# A nanobody against ribosomal protein bS6

The starting design was a nanobody whose CDR3 lay along a strand of the target, small ribosomal subunit protein bS6 from Verrucomicrobiota, while its CDR2 reached a helix.

Target: MKTRNYSATIVIDPSGSEGSSNEMIPKLTEAIAQSDGEVNKVVELGQHDFAYPIKKNFTKGTYLQFEITGSPDTPGKIKEKLRLEKKVDRILIECSN

Starting nanobody: QVQLVESGGGLVQAGGSLRLSCAASGAYFSVKAMTWFRQAPGKEREFVAAVLTSIDSTTYLPSVKGRFTISRDNAKNTVYLQMSSLKPEDTAVYYCGGTRIYYTKDPKDYDYWGQGTQVTVSS

Numbering is sequential along each chain, without antibody conventions. In CDR3, Y102 and Y103 made backbone hydrogen bonds with target V42, and K105 made one with target N40. K105 and D109 formed salt bridges with target E38 and K41, respectively. In CDR2, S54 and I55 met target N22.

All structures and binding changes here were computed by a model, and none was measured. Each candidate added mutations to the baseline, the best nanobody up to that point.

1. S57M and D109W replaced a serine resting on target P26 and the aspartate paired with target K41. Once they were introduced, the nanobody became a weaker predicted binder. The model could not place it reliably. Tryptophan cannot form the salt bridge, a plausible cost, though methionine's bulk may also have mattered.

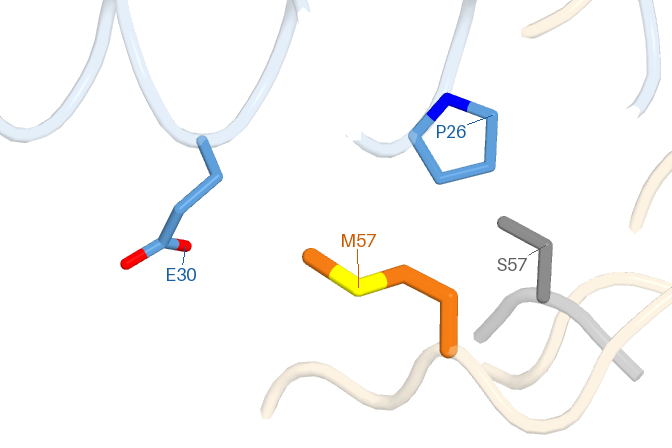
S57M is shown with target P26 and E30, with the old side chain gray, the new one orange and target residues blue. Dashes in these pictures mark polar contacts in a single prediction; the text goes by what most predictions agree on, which may be fewer bonds.

2. V31I altered a CDR1 residue with no lasting target contact, and Y103F removed the hydroxyl from a ring lying on target V39, N40 and V42. With both, the baseline was outperformed in predicted binding, and this candidate replaced it. F103 kept tyrosine's contacts and I31 made no steady ones, leaving the gain unexplained. A less polar ring may suit the two valines.

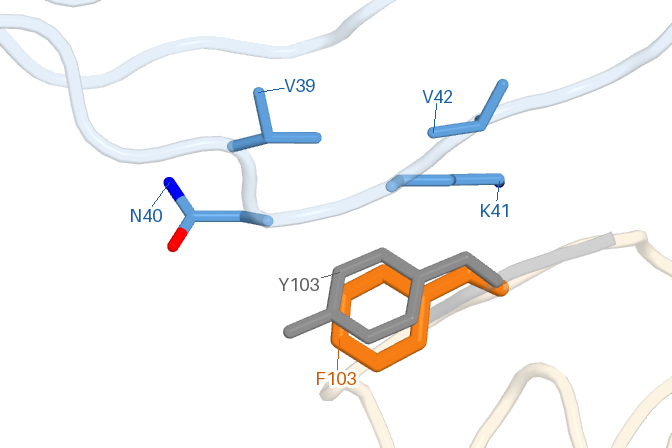
Y103F is shown with target V39, N40, K41 and V42.

3. S57I changed a serine that now only grazed target P26, and F103M replaced the ring on target V39, N40 and V42. Introduced together, they were a large setback for predicted binding. No dependable binding mode emerged. Flexible methionine may be a poor substitute for a flat ring, or isoleucine may have crowded the helix.

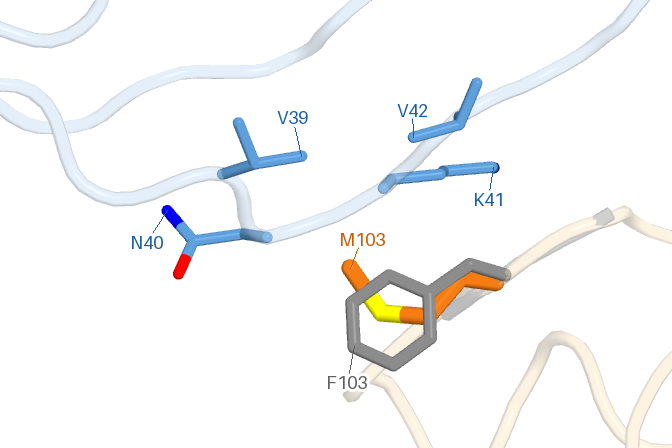
F103M is shown with target V39, N40, K41 and V42.

4. Y102I removed a tyrosine touching target S21, N22, I25, V42 and E44, while K105H removed the lysine paired with target E38. According to the model, the pair likely diminished binding greatly. The complex was too uncertain to inspect. Isoleucine probably could not span helix and strand, and histidine, shorter and mostly uncharged, is a poor partner for glutamate.

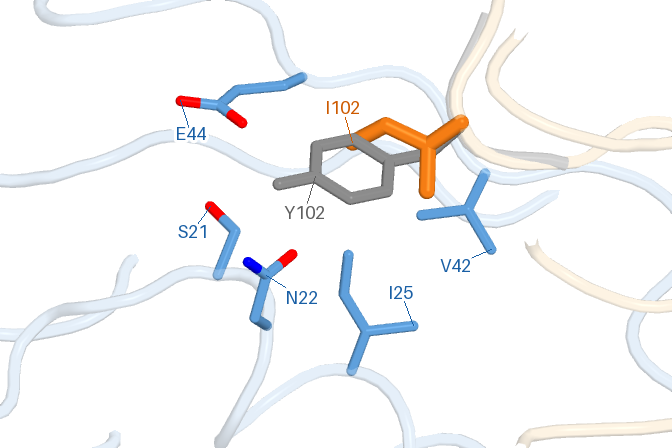
Y102I is shown with target S21, N22, I25, V42 and E44.

5. Y102K and F103I replaced both rings flanking target V42. The model classed this candidate as strongly affinity-reducing and found no convincing placement. Lysine could in principle reach target E44, but the loss of so much aromatic surface probably outweighed any such attraction.

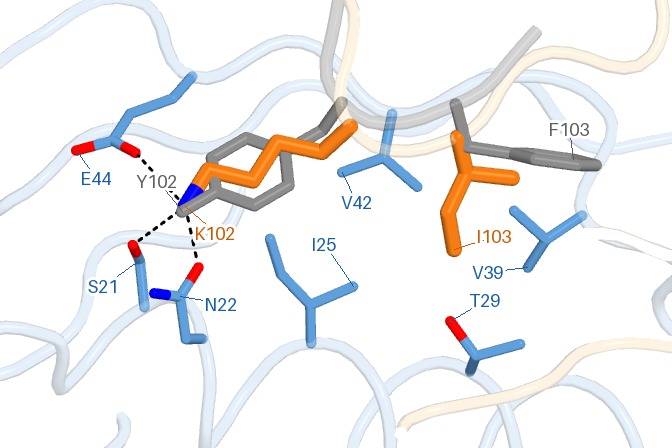
Y102K and F103I are shown with target S21, N22, I25, T29, V39, V42 and E44.

6. I101G removed a side chain then touching target V43, and F103L replaced the ring over target V39, N40 and V42. For predicted binding, the combination was highly detrimental. Its contacts could not be read reliably. Besides giving up packing, glycine may have loosened the loop where it pairs with the target strand.

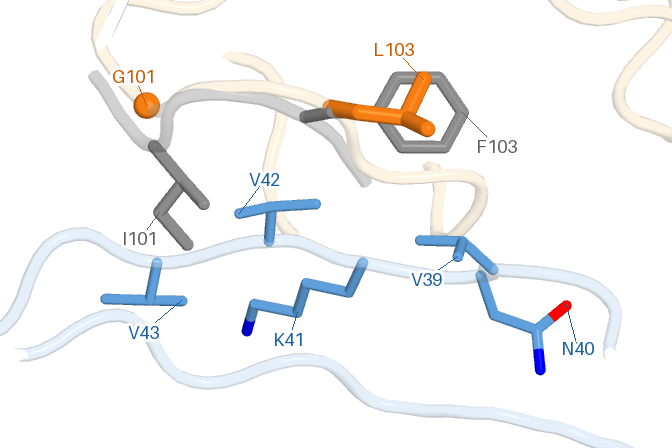
I101G and F103L are shown with target V39, N40, K41, V42 and V43.

7. S54T modified the serine hydrogen-bonded to target N22, and Y102G deleted the ring between the target's helix and strand. Once these were in, the modelled binder was much weaker, with no settled position. Threonine retains a hydroxyl, so the missing ring seemed the likelier cause, although the two were not separated.

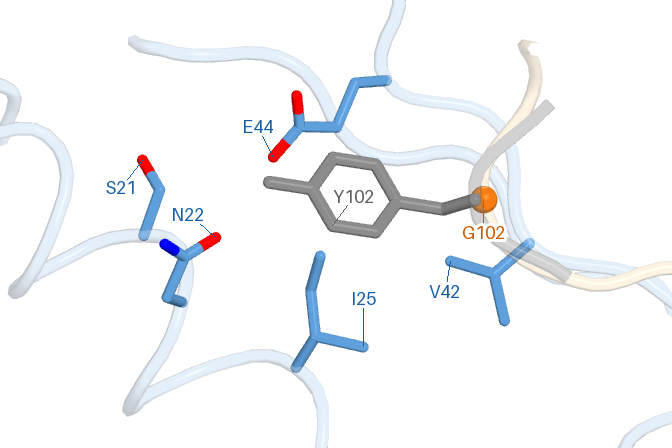
Y102G is shown with target S21, N22, I25, V42 and E44.

8. L52Q in CDR2 and R100K in CDR3 changed residues with no persistent target contact. With this pair, the baseline was far outperformed in predicted binding, and both mutations were carried forward. Neither new residue engaged the target steadily, but binder K32 gained a salt bridge with target E44. Binder I101 left target V43, and Y102 left target S21. The effect was presumably indirect, perhaps a resettling of the loops, and could not be assigned to either mutation.

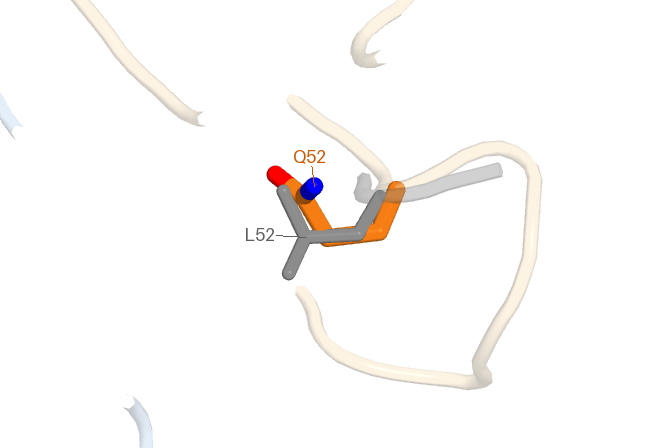
L52Q is shown, with no target residue close enough to be drawn.

9. I101F enlarged a residue now lying against target K41, and K105R changed the lysine engaging target E38 and N40. Introduced into the baseline, they were a severe setback for predicted binding. The model offered no trustworthy complex. Arginine preserves the charge, so the bulk or shape of either replacement may have been the difficulty.

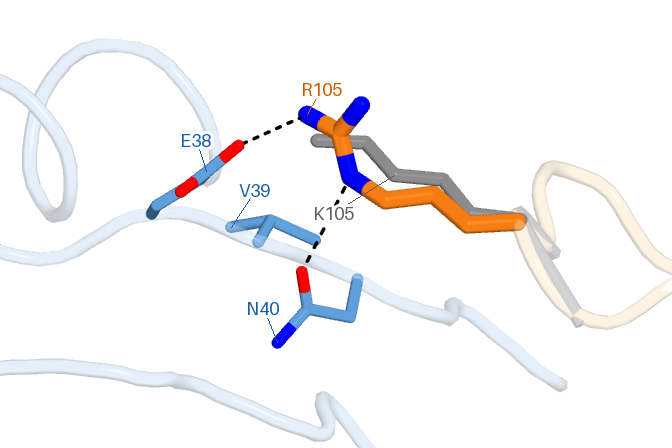
K105R is shown with target E38, V39 and N40.

10. Y102Q replaced the ring on target I25, V42 and E44, and F103H the ring on target V39, N40 and V42. From what the model indicated, binding likely fell sharply. The nanobody's position was left unresolved. Both replacements are smaller and polar, probably a poor match for the target's isoleucine and valines.

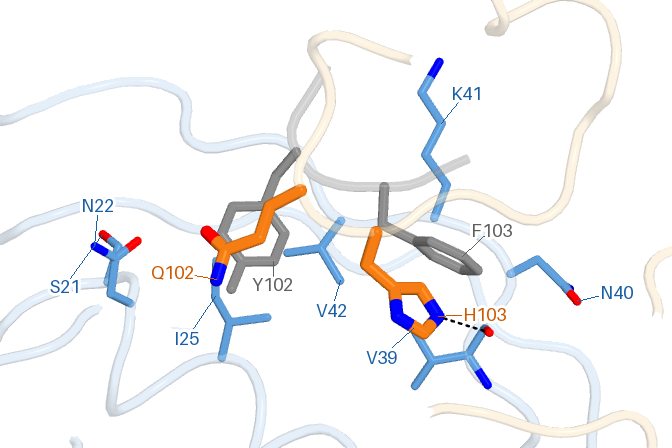
Y102Q and F103H are shown with target S21, N22, I25, V39, N40, K41 and V42.

11. S54P and I101P put prolines in place of the residues contacting target N22 and K41. The prediction classed them as strongly affinity-reducing and gave no clear docking geometry. Proline lacks serine's hydroxyl and restricts the backbone, so either loop could have been distorted.

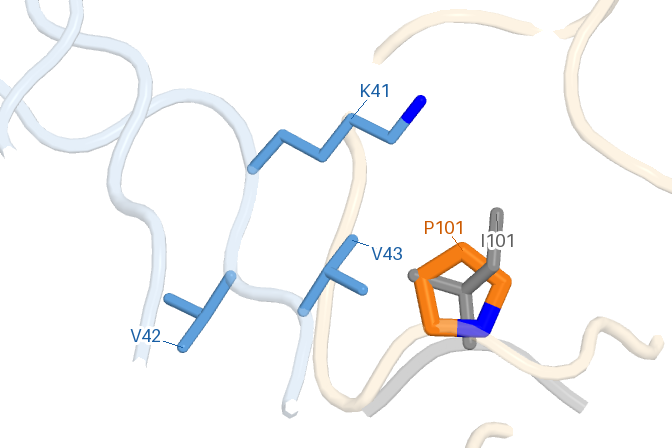
I101P is shown with target K41, V42 and V43.

12. Y102R and F103I exchanged the two rings that together covered target I25, V39, N40, V42 and E44. For modelled binding, this was very detrimental. R102 did touch target I25, hydrogen-bond to N22 and form a salt bridge with E44. However, I103 retained only target V42, and binder S54 lost its hydrogen bond. The new polar contacts apparently could not repay the lost packing.

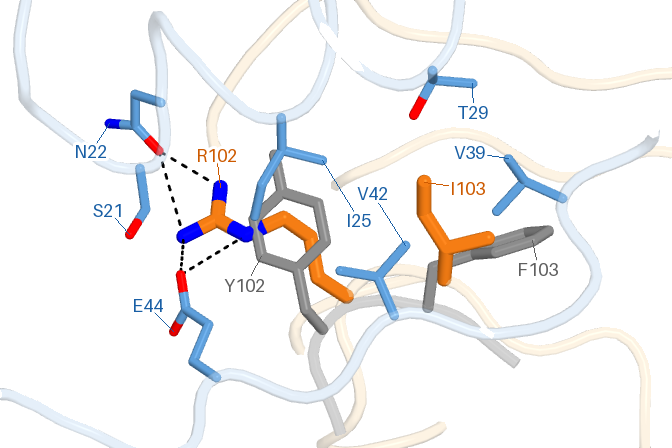
Y102R and F103I are shown with target S21, N22, I25, T29, V39, V42 and E44.

13. I55F enlarged the residue against target N22, and F103Y restored the hydroxyl on the ring over target V39, N40 and V42. Once both were made, the nanobody was a far weaker predicted binder. Y103 kept those contacts, F55 additionally reached target P26, and Y102 regained a backbone bond with target V42. Yet binder K32 lost its salt bridge and S54 its hydrogen bond. The larger CDR2 residue may have shifted the nanobody, or the hydroxyl may have been costly.

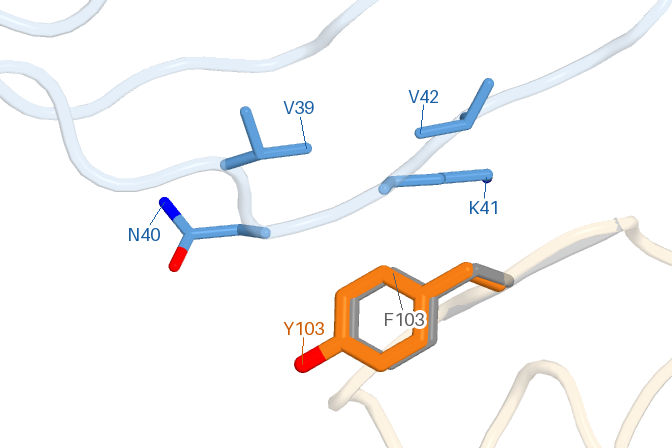
F103Y is shown with target V39, N40, K41 and V42.

14. F29S changed a CDR1 residue with no steady target contact, and F103L replaced the ring spanning target V39, N40 and V42. Against this pair, the baseline remained the better predicted binder. L103 kept its packing and backbone bond at target V42, where Y102 also gained a backbone bond, but it missed the other two residues. Leucine seemed to cover too little of the strand, though an indirect effect of F29S was possible.

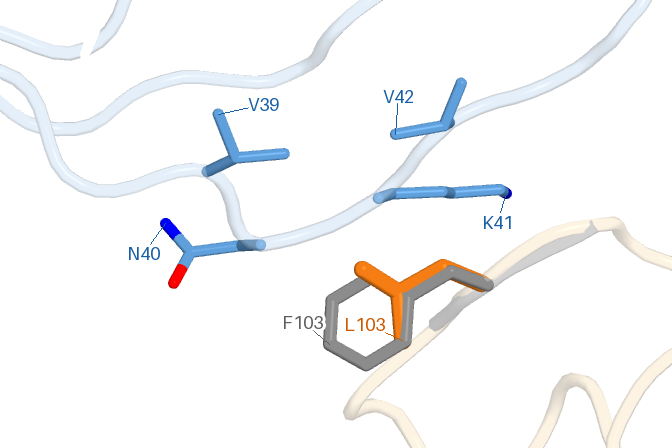
F103L is shown with target V39, N40, K41 and V42.

15. I101D and T104Q replaced the two side chains nestled against target K41. Introduced together, they were a major setback for predicted binding. No credible arrangement was found. Although aspartate complements lysine's charge, binder D109 already did that, and the branched originals may have been useful for covering lysine's hydrocarbon stem.

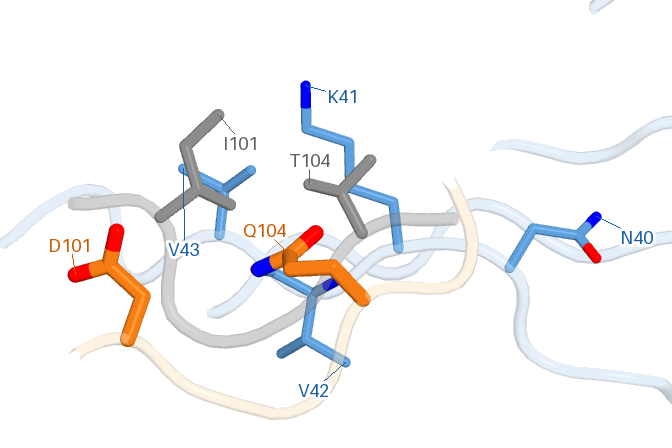
I101D and T104Q are shown with target N40, K41, V42 and V43.

16. K32T removed the lysine paired with target E44, and F103L took the ring off target V39, N40 and V42. By the model's account, they likely diminished binding. T32 made no stable contact, L103 held only target V42, and binder S54 lost its hydrogen bond. A new bond from binder K105 to the backbone of target V39 apparently did not compensate. The salt bridge's own contribution could not be isolated.

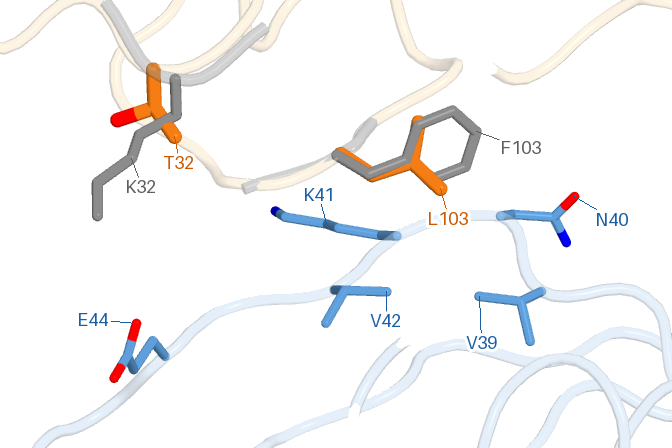
K32T and F103L are shown with target V39, N40, K41, V42 and E44.

17. I101L moved the branch point of the side chain on target K41, and F103L replaced the ring on target V39, N40 and V42. This candidate was classed as affinity-reducing in the prediction. L101 kept its contact, while L103 lost target N40. Binder Y102 traded packing on target V42 and E44 for S21 and N22, S57 touched target P26, and K32 lost its salt bridge. The contacts suggested a drift from the strand toward the helix.

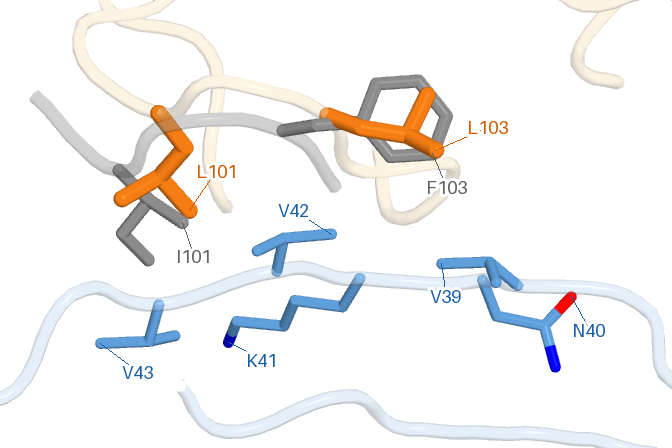
I101L and F103L are shown with target V39, N40, K41, V42 and V43.

The best design overall was candidate 8, carrying V31I, L52Q, R100K and Y103F. Its interface was modelled with confidence, and its predicted binding was far better than that of the start.

Final nanobody: QVQLVESGGGLVQAGGSLRLSCAASGAYFSIKAMTWFRQAPGKEREFVAAVQTSIDSTTYLPSVKGRFTISRDNAKNTVYLQMSSLKPEDTAVYYCGGTKIYFTKDPKDYDYWGQGTQVTVSS

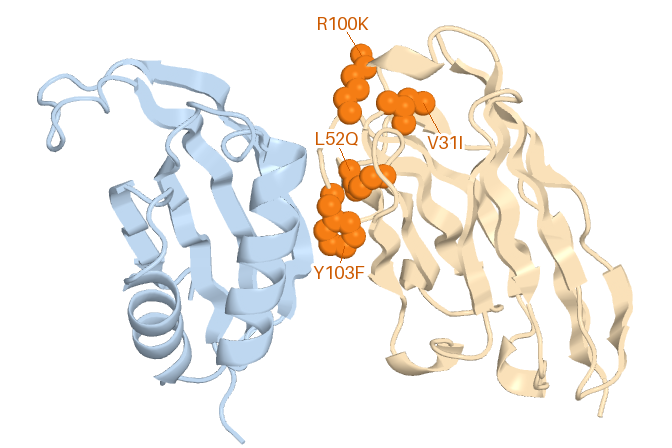
The final complex is shown with the target pale blue, the binder pale orange and the side chains that differ from the start as orange spheres.

The predictions favored a CDR3 hydrogen-bonded to the target backbone at N40 and V42, with two aromatic side chains: tyrosine at binder position 102 over target I25, V42 and E44, and phenylalanine at 103 over target V39, N40 and V42. Around them, they favored branched I101 and T104 against target K41, with binder K32, K105 and D109 complementing target E44, E38 and K41, respectively. At the helix, the preferred design kept S54 and I55 against target N22.

Mutations always came in pairs, so these preferences are inferences. The predictions argued against nonaromatic or more polar replacements for the two rings, glycine or proline at contact positions, extra bulk in the CDR2 contacts, and removing charged partners. The favored changes either preserved the existing packing or lay just outside the interface.